The target, a stress protein from Actinomycetes, has the sequence: MIRNVVVGRVREGVPAEAIERGLQALRDLTVDGVDFRLVAGLDLGLREGGASFAITGDFVDEDAYRTYDLDAEHNRIRAEMFAPISEIILRVQFRLPD

The starting binder is an antibody Fv: VH: EVQLQQSGPELVKPGASVKMSCKASGYSLNSKDMHWVKQKPGQGLEWIGYIDLETGDIKYNEKFKGKATLTSDKSSSTAYMELSSLTSEDSAVYYCARQWVMRYWGQGTLVTVSA VL: DIVMTQSPATLSVTPGDRVSLSCRASQSVISYLHWYRQKSHESPRLLIKYARLLHSGIPSRFSGSGSGSDFTLSINSVEPEDVGVYYCQNTLDFPFTFGSGTKLEIK

Modelled complex:
Amino acid sequence: MIRNVVVGRVREGVPAEAIERGLQALRDLTVDGVDFRLVAGLDLGLREGGASFAITGDFVDEDAYRTYDLDAEHNRIRAEMFAPISEIILRVQFRLPD
Amino acid sequence: EVQLQQSGPELVKPGASVKMSCKASGYSLNSKDMHWVKQKPGQGLEWIGYIDLETGDIKYNEKFKGKATLTSDKSSSTAYMELSSLTSEDSAVYYCARQWVMRYWGQGTLVTVSA
Amino acid sequence: DIVMTQSPATLSVTPGDRVSLSCRASQSVISYLHWYRQKSHESPRLLIKYARLLHSGIPSRFSGSGSGSDFTLSINSVEPEDVGVYYCQNTLDFPFTFGSGTKLEIK
Repeated sequence: MIRNVVVGRVREGVPAEAIERGLQALRDLTVDGVDFRLVAGLDLGLREGGASFAITGDFVDEDAYRTYDLDAEHNRIRAEMFAPISEIILRVQFRLPD
Repeated sequence: EVQLQQSGPELVKPGASVKMSCKASGYSLNSKDMHWVKQKPGQGLEWIGYIDLETGDIKYNEKFKGKATLTSDKSSSTAYMELSSLTSEDSAVYYCARQWVMRYWGQGTLVTVSA
Repeated sequence: DIVMTQSPATLSVTPGDRVSLSCRASQSVISYLHWYRQKSHESPRLLIKYARLLHSGIPSRFSGSGSGSDFTLSINSVEPEDVGVYYCQNTLDFPFTFGSGTKLEIK
């Protein structure tokens, strides 16, 4: 099991609605031949200086993650909904225990 | 595959109410929203609103506030829409659909309001 | 509300023709625009998502283009099963809005 974690910070003045449109597009996303659990949300503001949003995705293996990562709709969402509003996006993929 | 099964056609009188259902089945989606869309005979599509099947959160098109009431039953993966104070303007096919990019549509529920 | 204007209202064509259907938004929807086809007595079917992405299972003769407020659905070579009404849909902001539709007919 591979967990993909994305944490991003948007530019000042970006409304929460712009972030939520991108998060919902990811929740709506299906990728043929890949079953994955995706959870995403806005930062709660519980600590100052935090990010703006986070996304987690769980994939059965590396091939599933790579198929998701290469999906055209996924990459459109990244390029059009997140890249233009984000000043920092960080990603990590790590193994979950069995 | 995801499937949406809607309740059968309704013939109702003006002034009455009608409640229809949309049951989701198939594999689980990461999105939990169920949308409702109106189509009058020979006319286009009009978005009514959505309900989140997980949380019960609702968003209405302002045009349908007071006309449509959305509810859900999470345990049965079923969404409901009630239309109140029916007039001939409410005669239409009503679809349920899932996701903002509406990939999955029900077969439609025909509502006919007739004196 | 964002108004979606489709043209032409009706398009009569011969099989094999190349056709283009227009959708114009009253304000920019960026690329939050989707195309559907509705055949007679059927539910709408998603064709194109986010202006340009072909939905899984849709024939490659369909394509979408545009961004901002001007969008086009193209059919490279129309087939008889393409008869129906084509709708564009805004999902940038609530309420989601559909265009009035373009009816595609075979001569």

The site takes in a helical stretch of the target from Glu17 to Asp28, another from Glu73 to Met81, loop residues Thr30 and Phe36, and strand residues Arg37 and Leu38. Numbering is sequential along each chain, and residues not marked heavy or light belong to the target. All structures and binding effects here are computed, not measured, and may be mistaken. Each variant is compared with the parent, the best design up to that point.

What comes of changing light leucine 53 to phenylalanine, in CDR-L2? Predicted binding is improved. The leucine lies against Glu73 and Arg76, whereas the ring rests on Arg76 and Glu80, and the backbone of heavy Val101 gains a hydrogen bond to Asp28. A broad, flat side chain probably covers the carbon stems of these charged residues better. Light Phe53 is carried forward.

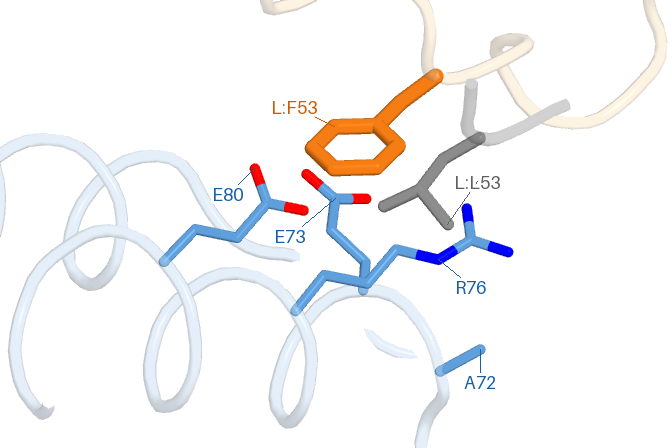
Light leucine 53 to phenylalanine beside Glu73, Arg76 and Glu80, with the old side chain gray, the new one orange and target residues blue. Only one of the repeated predictions is pictured each time, with dashes for its possible hydrogen bonds; some don't hold up in repeat predictions, and the text doesn't count them.

How does light tyrosine 32 to valine, in CDR-L1, affect the design? It is predicted to impair binding. The tyrosine spans Arg21 and Met81, one from each helix, while valine reaches only Arg21. Hydrogen bonds also rearrange elsewhere, but the shortened reach is a plausible cause. The parent stays.

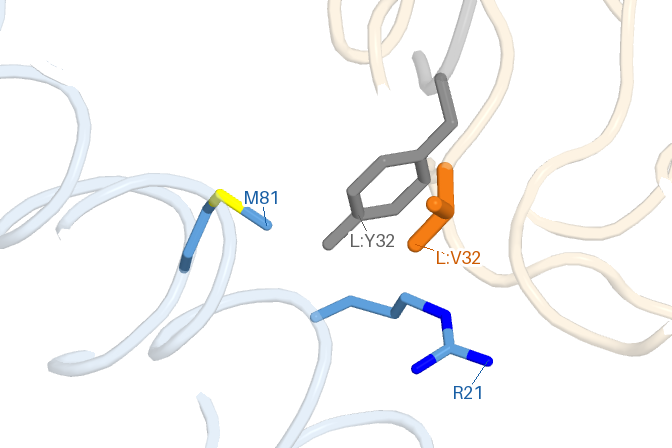
Light tyrosine 32 to valine, with Arg21 and Met81.

What if heavy tryptophan 100 to tyrosine, in CDR-H3, is paired with light aspartate 93 to leucine, in CDR-L3? The pair is predicted to be advantageous. Heavy Tyr100 holds on to Gln24 and adds Arg21, though its backbone bond to Asp28 goes. Light Leu93 gives up the aspartate's salt bridge with Arg21 and settles against Glu17, while light Ile30 and Tyr32 gain contact with Ala18. Closer packing along this helix may outweigh an exposed salt bridge, but neither substitution can be credited alone. Both are kept.

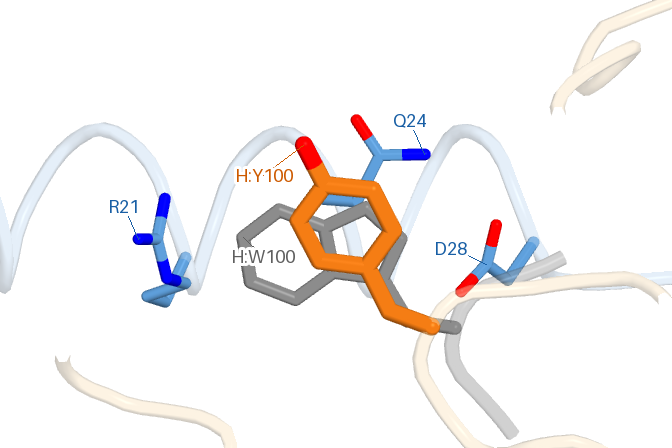
Heavy tryptophan 100 to tyrosine, with Arg21, Gln24 and Asp28.

How does the design respond to light leucine 92 to histidine, in CDR-L3? This variant is strongly disfavored by the calculation. The leucine leans on Glu17 and hydrogen-bonds to Arg21 through its backbone. With histidine, no reliable binding arrangement emerges, so the new contacts are unknown. A rigid, polar ring may fit poorly where the leucine sits, and the parent is retained.

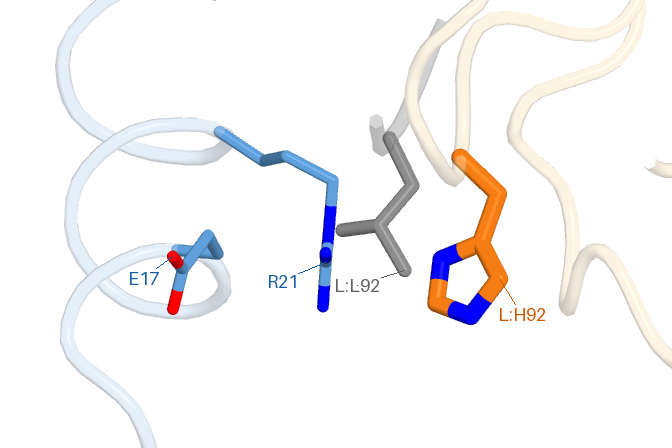
Light leucine 92 to histidine, with Glu17 and Arg21.

What is the effect of heavy valine 101 to threonine, in CDR-H3? The variant is predicted to bind more tightly. The two side chains are similar in shape, threonine having a hydroxyl in place of a methyl, and both only graze Asp28. Next door, heavy Tyr100 regains its backbone bond to Asp28, while heavy Ser31 loses its packing there. The benefit may be indirect, as these contacts do not clearly explain it. Heavy Thr101 joins the parent.

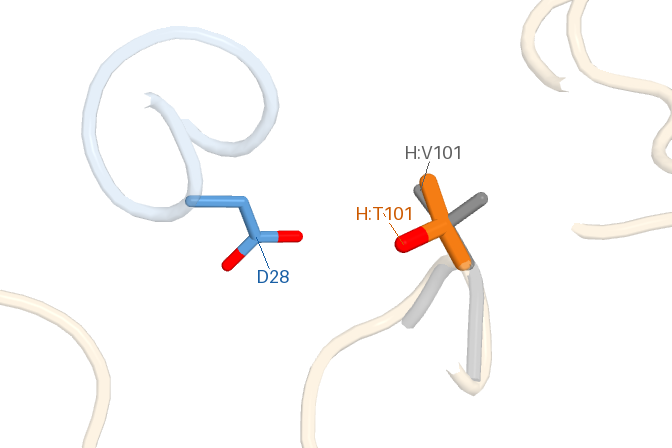
Heavy valine 101 to threonine, with Asp28.

What follows from light tyrosine 32 to phenylalanine? Predicted binding is sharply reduced. In this parent the tyrosine lies against Arg21 and Met81 and hydrogen-bonds to the backbone of Ala18 and Gly22. Phenylalanine lacks the hydroxyl for such bonds, but the variant cannot be placed on the target with confidence, so the cause is uncertain. The tyrosine remains.

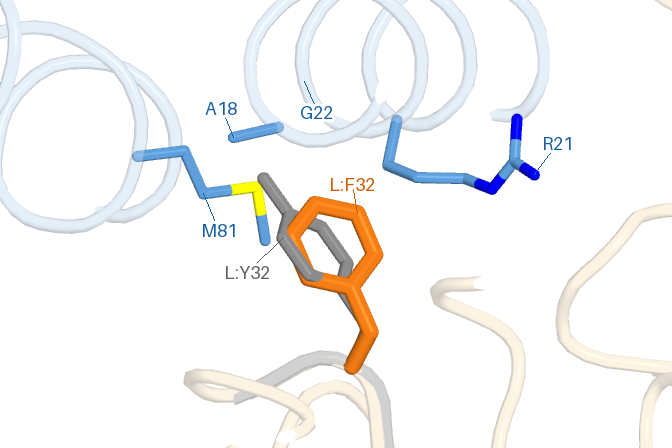
Light tyrosine 32 to phenylalanine, overlaid on the parent's pose, with Ala18, Arg21, Gly22 and Met81.

How does light tyrosine 32 to aspartate fare together with light tyrosine 50 to tryptophan, in CDR-L2? The combination is predicted to be very damaging. Light Asp32 forms a salt bridge with Arg21 but loses Met81 and the bonds to the target's backbone. Light Trp50 keeps the tyrosine's contacts with Ala25 and Met81 and adds Arg76. Elsewhere, heavy Tyr100 leaves Arg21 and light Ile30 leaves Ala18. The new charge pair apparently cannot offset the losses, though the blame cannot be divided between the substitutions. Neither is kept.

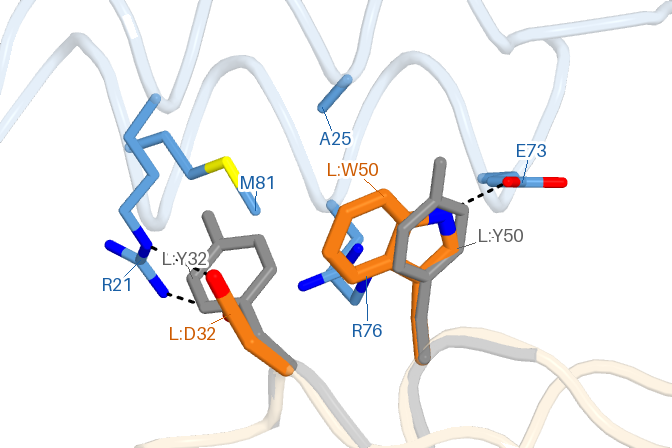
Light tyrosine 32 to aspartate and tyrosine 50 to tryptophan, with the parent overlaid on the variant's pose, near Arg21, Ala25, Arg76 and Met81.

What does light arginine 52 to serine, in CDR-L2, do? It is predicted to improve binding. The arginine makes a salt bridge with Glu80 but also holds its positive charge close to Arg76. Serine gives up the bridge and hydrogen-bonds to Arg76 through both backbone and side chain. Turning a repulsive neighbor into a partner probably accounts for the gain. Light Ser52 is carried forward.

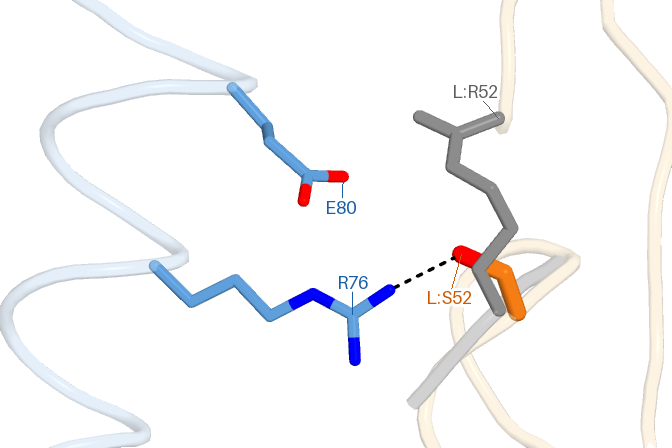
Light arginine 52 to serine, with Arg76 and Glu80.

And light serine 52 to glutamine? The variant is predicted to bind much more weakly. It yields no trustworthy complex to compare with the serine's bonds to Arg76. Glutamine is also neutral and polar, so avoiding positive charge seems insufficient, and the serine's short length may matter as well. The parent is unchanged.

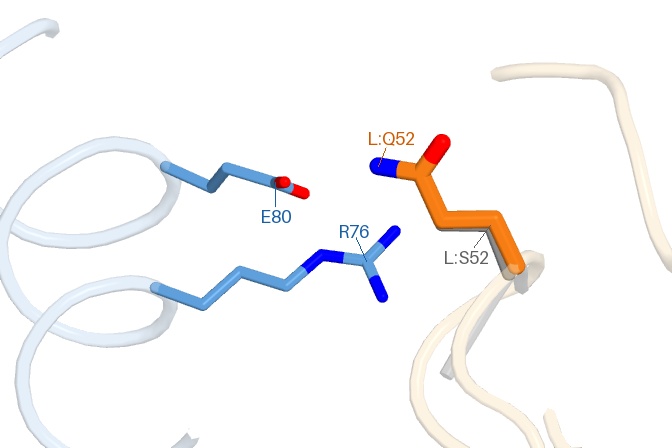
Light serine 52 to glutamine, overlaid on the parent's pose, with Arg76 and Glu80.

What happens with heavy tyrosine 100 to histidine plus light phenylalanine 96 to histidine, in CDR-L3? Predicted binding is reduced. Both original rings press against Arg21. Heavy His100 keeps Gln24 and the backbone bond to Asp28 but loses Arg21, which light His96 merely brushes. Arginine's flat, charged group often pairs well with aromatic rings, and these smaller, more polar ones seem to enclose it less well. Their separate effects are unknown, and both are dropped.

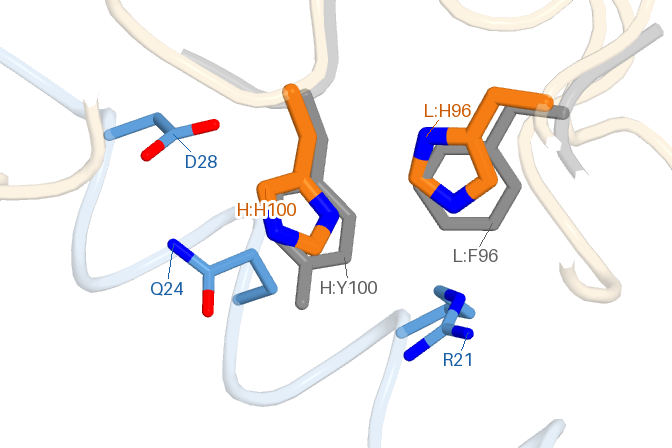
Heavy tyrosine 100 to histidine and light phenylalanine 96 to histidine, with Arg21, Gln24 and Asp28.

Where does heavy asparagine 30 to leucine, in CDR-H1, lead? The calculation strongly disfavors it. The asparagine nestles against Arg27, Arg37 and Leu38 and hydrogen-bonds to the backbone of Phe36 and Leu38. Leucine is of comparable size but has no amide to satisfy that backbone, which may be why no dependable pose is found. The asparagine stays.

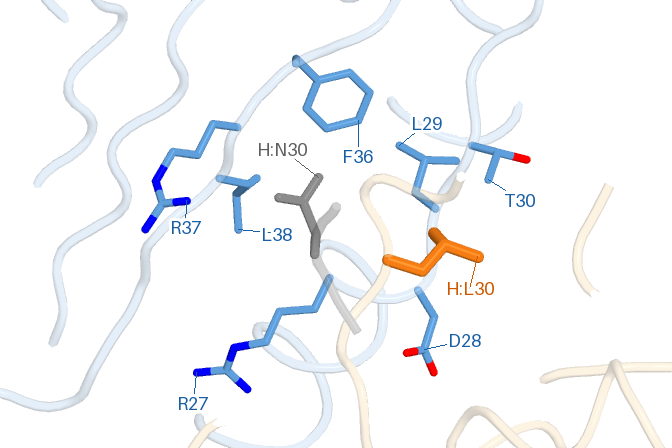
Heavy asparagine 30 to leucine, overlaid on the parent's pose, with Arg27, Phe36, Arg37 and Leu38.

What results from light tyrosine 50 to isoleucine? It is predicted to impair binding severely. The tyrosine covers Ala25 and Met81, whereas isoleucine touches only Met81, and nearby light Phe53 loses Glu80. A shorter, branched side chain apparently cannot bridge the helices, however hydrophobic it is. The parent is retained.

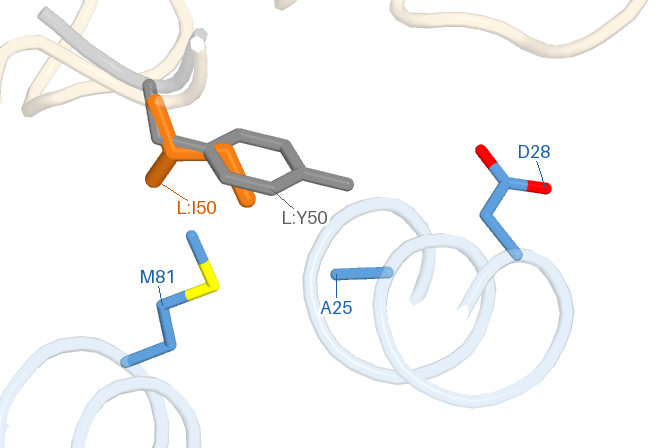
Light tyrosine 50 to isoleucine, with Ala25, Asp28 and Met81.

How does light phenylalanine 53 to isoleucine compare? Predicted binding falls steeply. In this parent the ring spreads across Glu73, Arg76, Ile77, Glu80 and Met81, and isoleucine keeps only Arg76. Together with the earlier comparison against leucine, this suggests that the breadth of the ring is what counts. Light Phe53 remains.

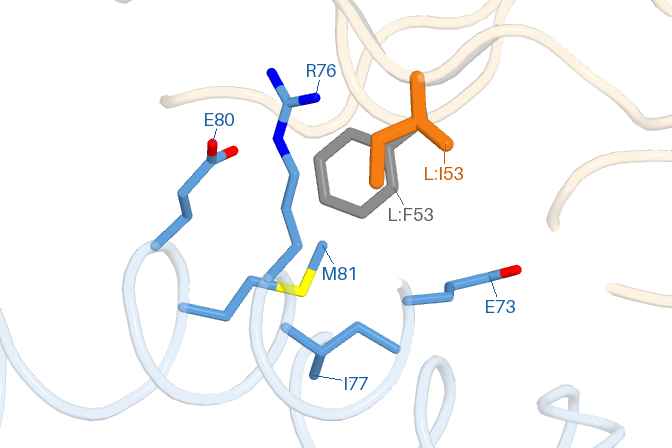
Light phenylalanine 53 to isoleucine, with Glu73, Arg76, Ile77, Glu80 and Met81.

What does light tyrosine 32 to phenylalanine do in the parent that carries light Ser52? Here it is predicted to be tolerated, with essentially no change in binding. The ring still lies against Arg21 and Met81, although the bond to the Gly22 backbone is gone. This parent's tyrosine has no bond to Ala18, so its hydroxyl may have less to lose, but the contacts do not settle why the same substitution fares so differently. With no clear gain, the tyrosine stays.

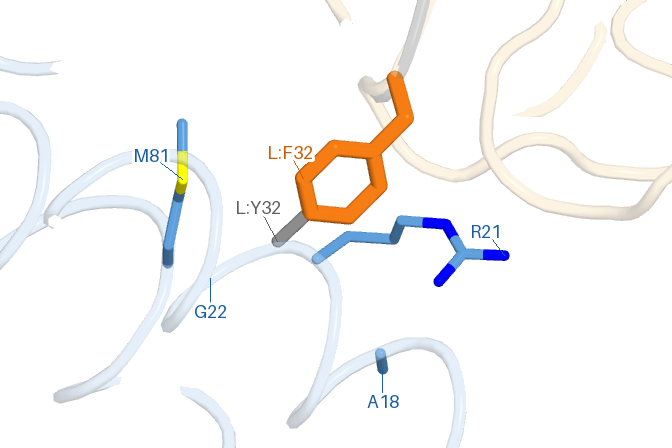
Light tyrosine 32 to phenylalanine, with Ala18, Arg21, Gly22 and Met81.

What about heavy asparagine 30 to phenylalanine with heavy tyrosine 100 to phenylalanine? The pair is predicted to be highly damaging. Heavy Phe100 preserves the tyrosine's contacts with Arg21, Gln24 and Asp28. Heavy Phe30 only skims Arg27, losing the strand contacts and backbone bonds, and heavy Leu29 comes away from Phe36. This pattern and the leucine variant point toward heavy position 30, although a cost from losing the hydroxyl at heavy 100 cannot be excluded. Neither substitution is kept.

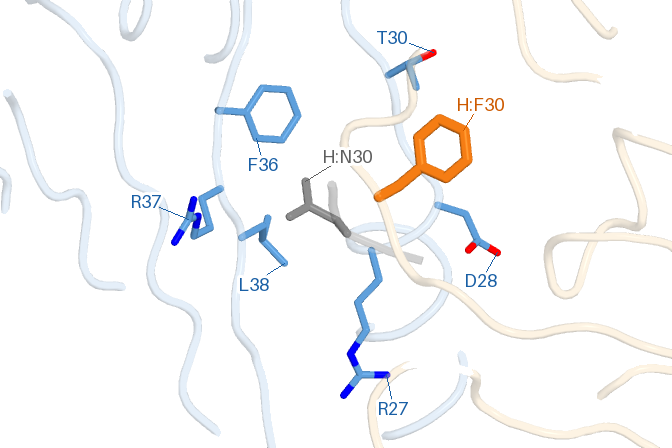
Heavy asparagine 30 to phenylalanine, with Arg27, Phe36, Arg37 and Leu38.

The best design overall carries heavy Tyr100 and Thr101 and light Ser52, Phe53 and Leu93. It is predicted to bind much more tightly than the starting antibody, and its interface is modelled with confidence.

Its sequence is: VH: EVQLQQSGPELVKPGASVKMSCKASGYSLNSKDMHWVKQKPGQGLEWIGYIDLETGDIKYNEKFKGKATLTSDKSSSTAYMELSSLTSEDSAVYYCARQYTMRYWGQGTLVTVSA VL: DIVMTQSPATLSVTPGDRVSLSCRASQSVISYLHWYRQKSHESPRLLIKYASFLHSGIPSRFSGSGSGSDFTLSINSVEPEDVGVYYCQNTLLFPFTFGSGTKLEIK

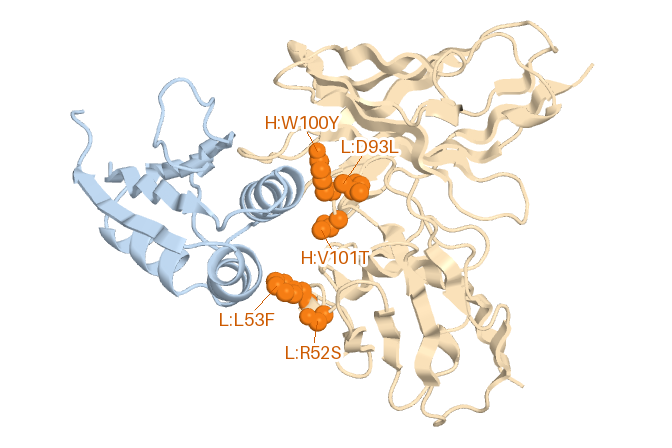
The whole final complex, with the target pale blue, the binder pale orange and the side chains that differ from the start as orange spheres.

Against this target, the predictions favor aromatic rings laid over the helices. Light 53 suits phenylalanine across the patch from Glu73 to Met81, light 50 suits tyrosine between Ala25 and Met81, and light 32 needs a ring reaching from Arg21 to Met81, with tyrosine the safer choice. Around Arg21 and Glu17, the favored set is heavy Tyr100 with light Phe96, Leu92 and Leu93, although only light 92 is changed on its own. The preferred polar residues are compact: asparagine at heavy 30 for the backbone of Phe36 and Leu38, serine at light 52 for Arg76, and threonine at heavy 101 near Asp28.

The calculations argue against aliphatic replacements for the light-chain rings at 32, 50 and 53, histidines around Arg21, a nonpolar residue at heavy 30, and a long or positively charged side chain at light 52. Despite the many charges on this site, they do not favor pursuing salt bridges at the expense of packing and well-placed hydrogen bonds.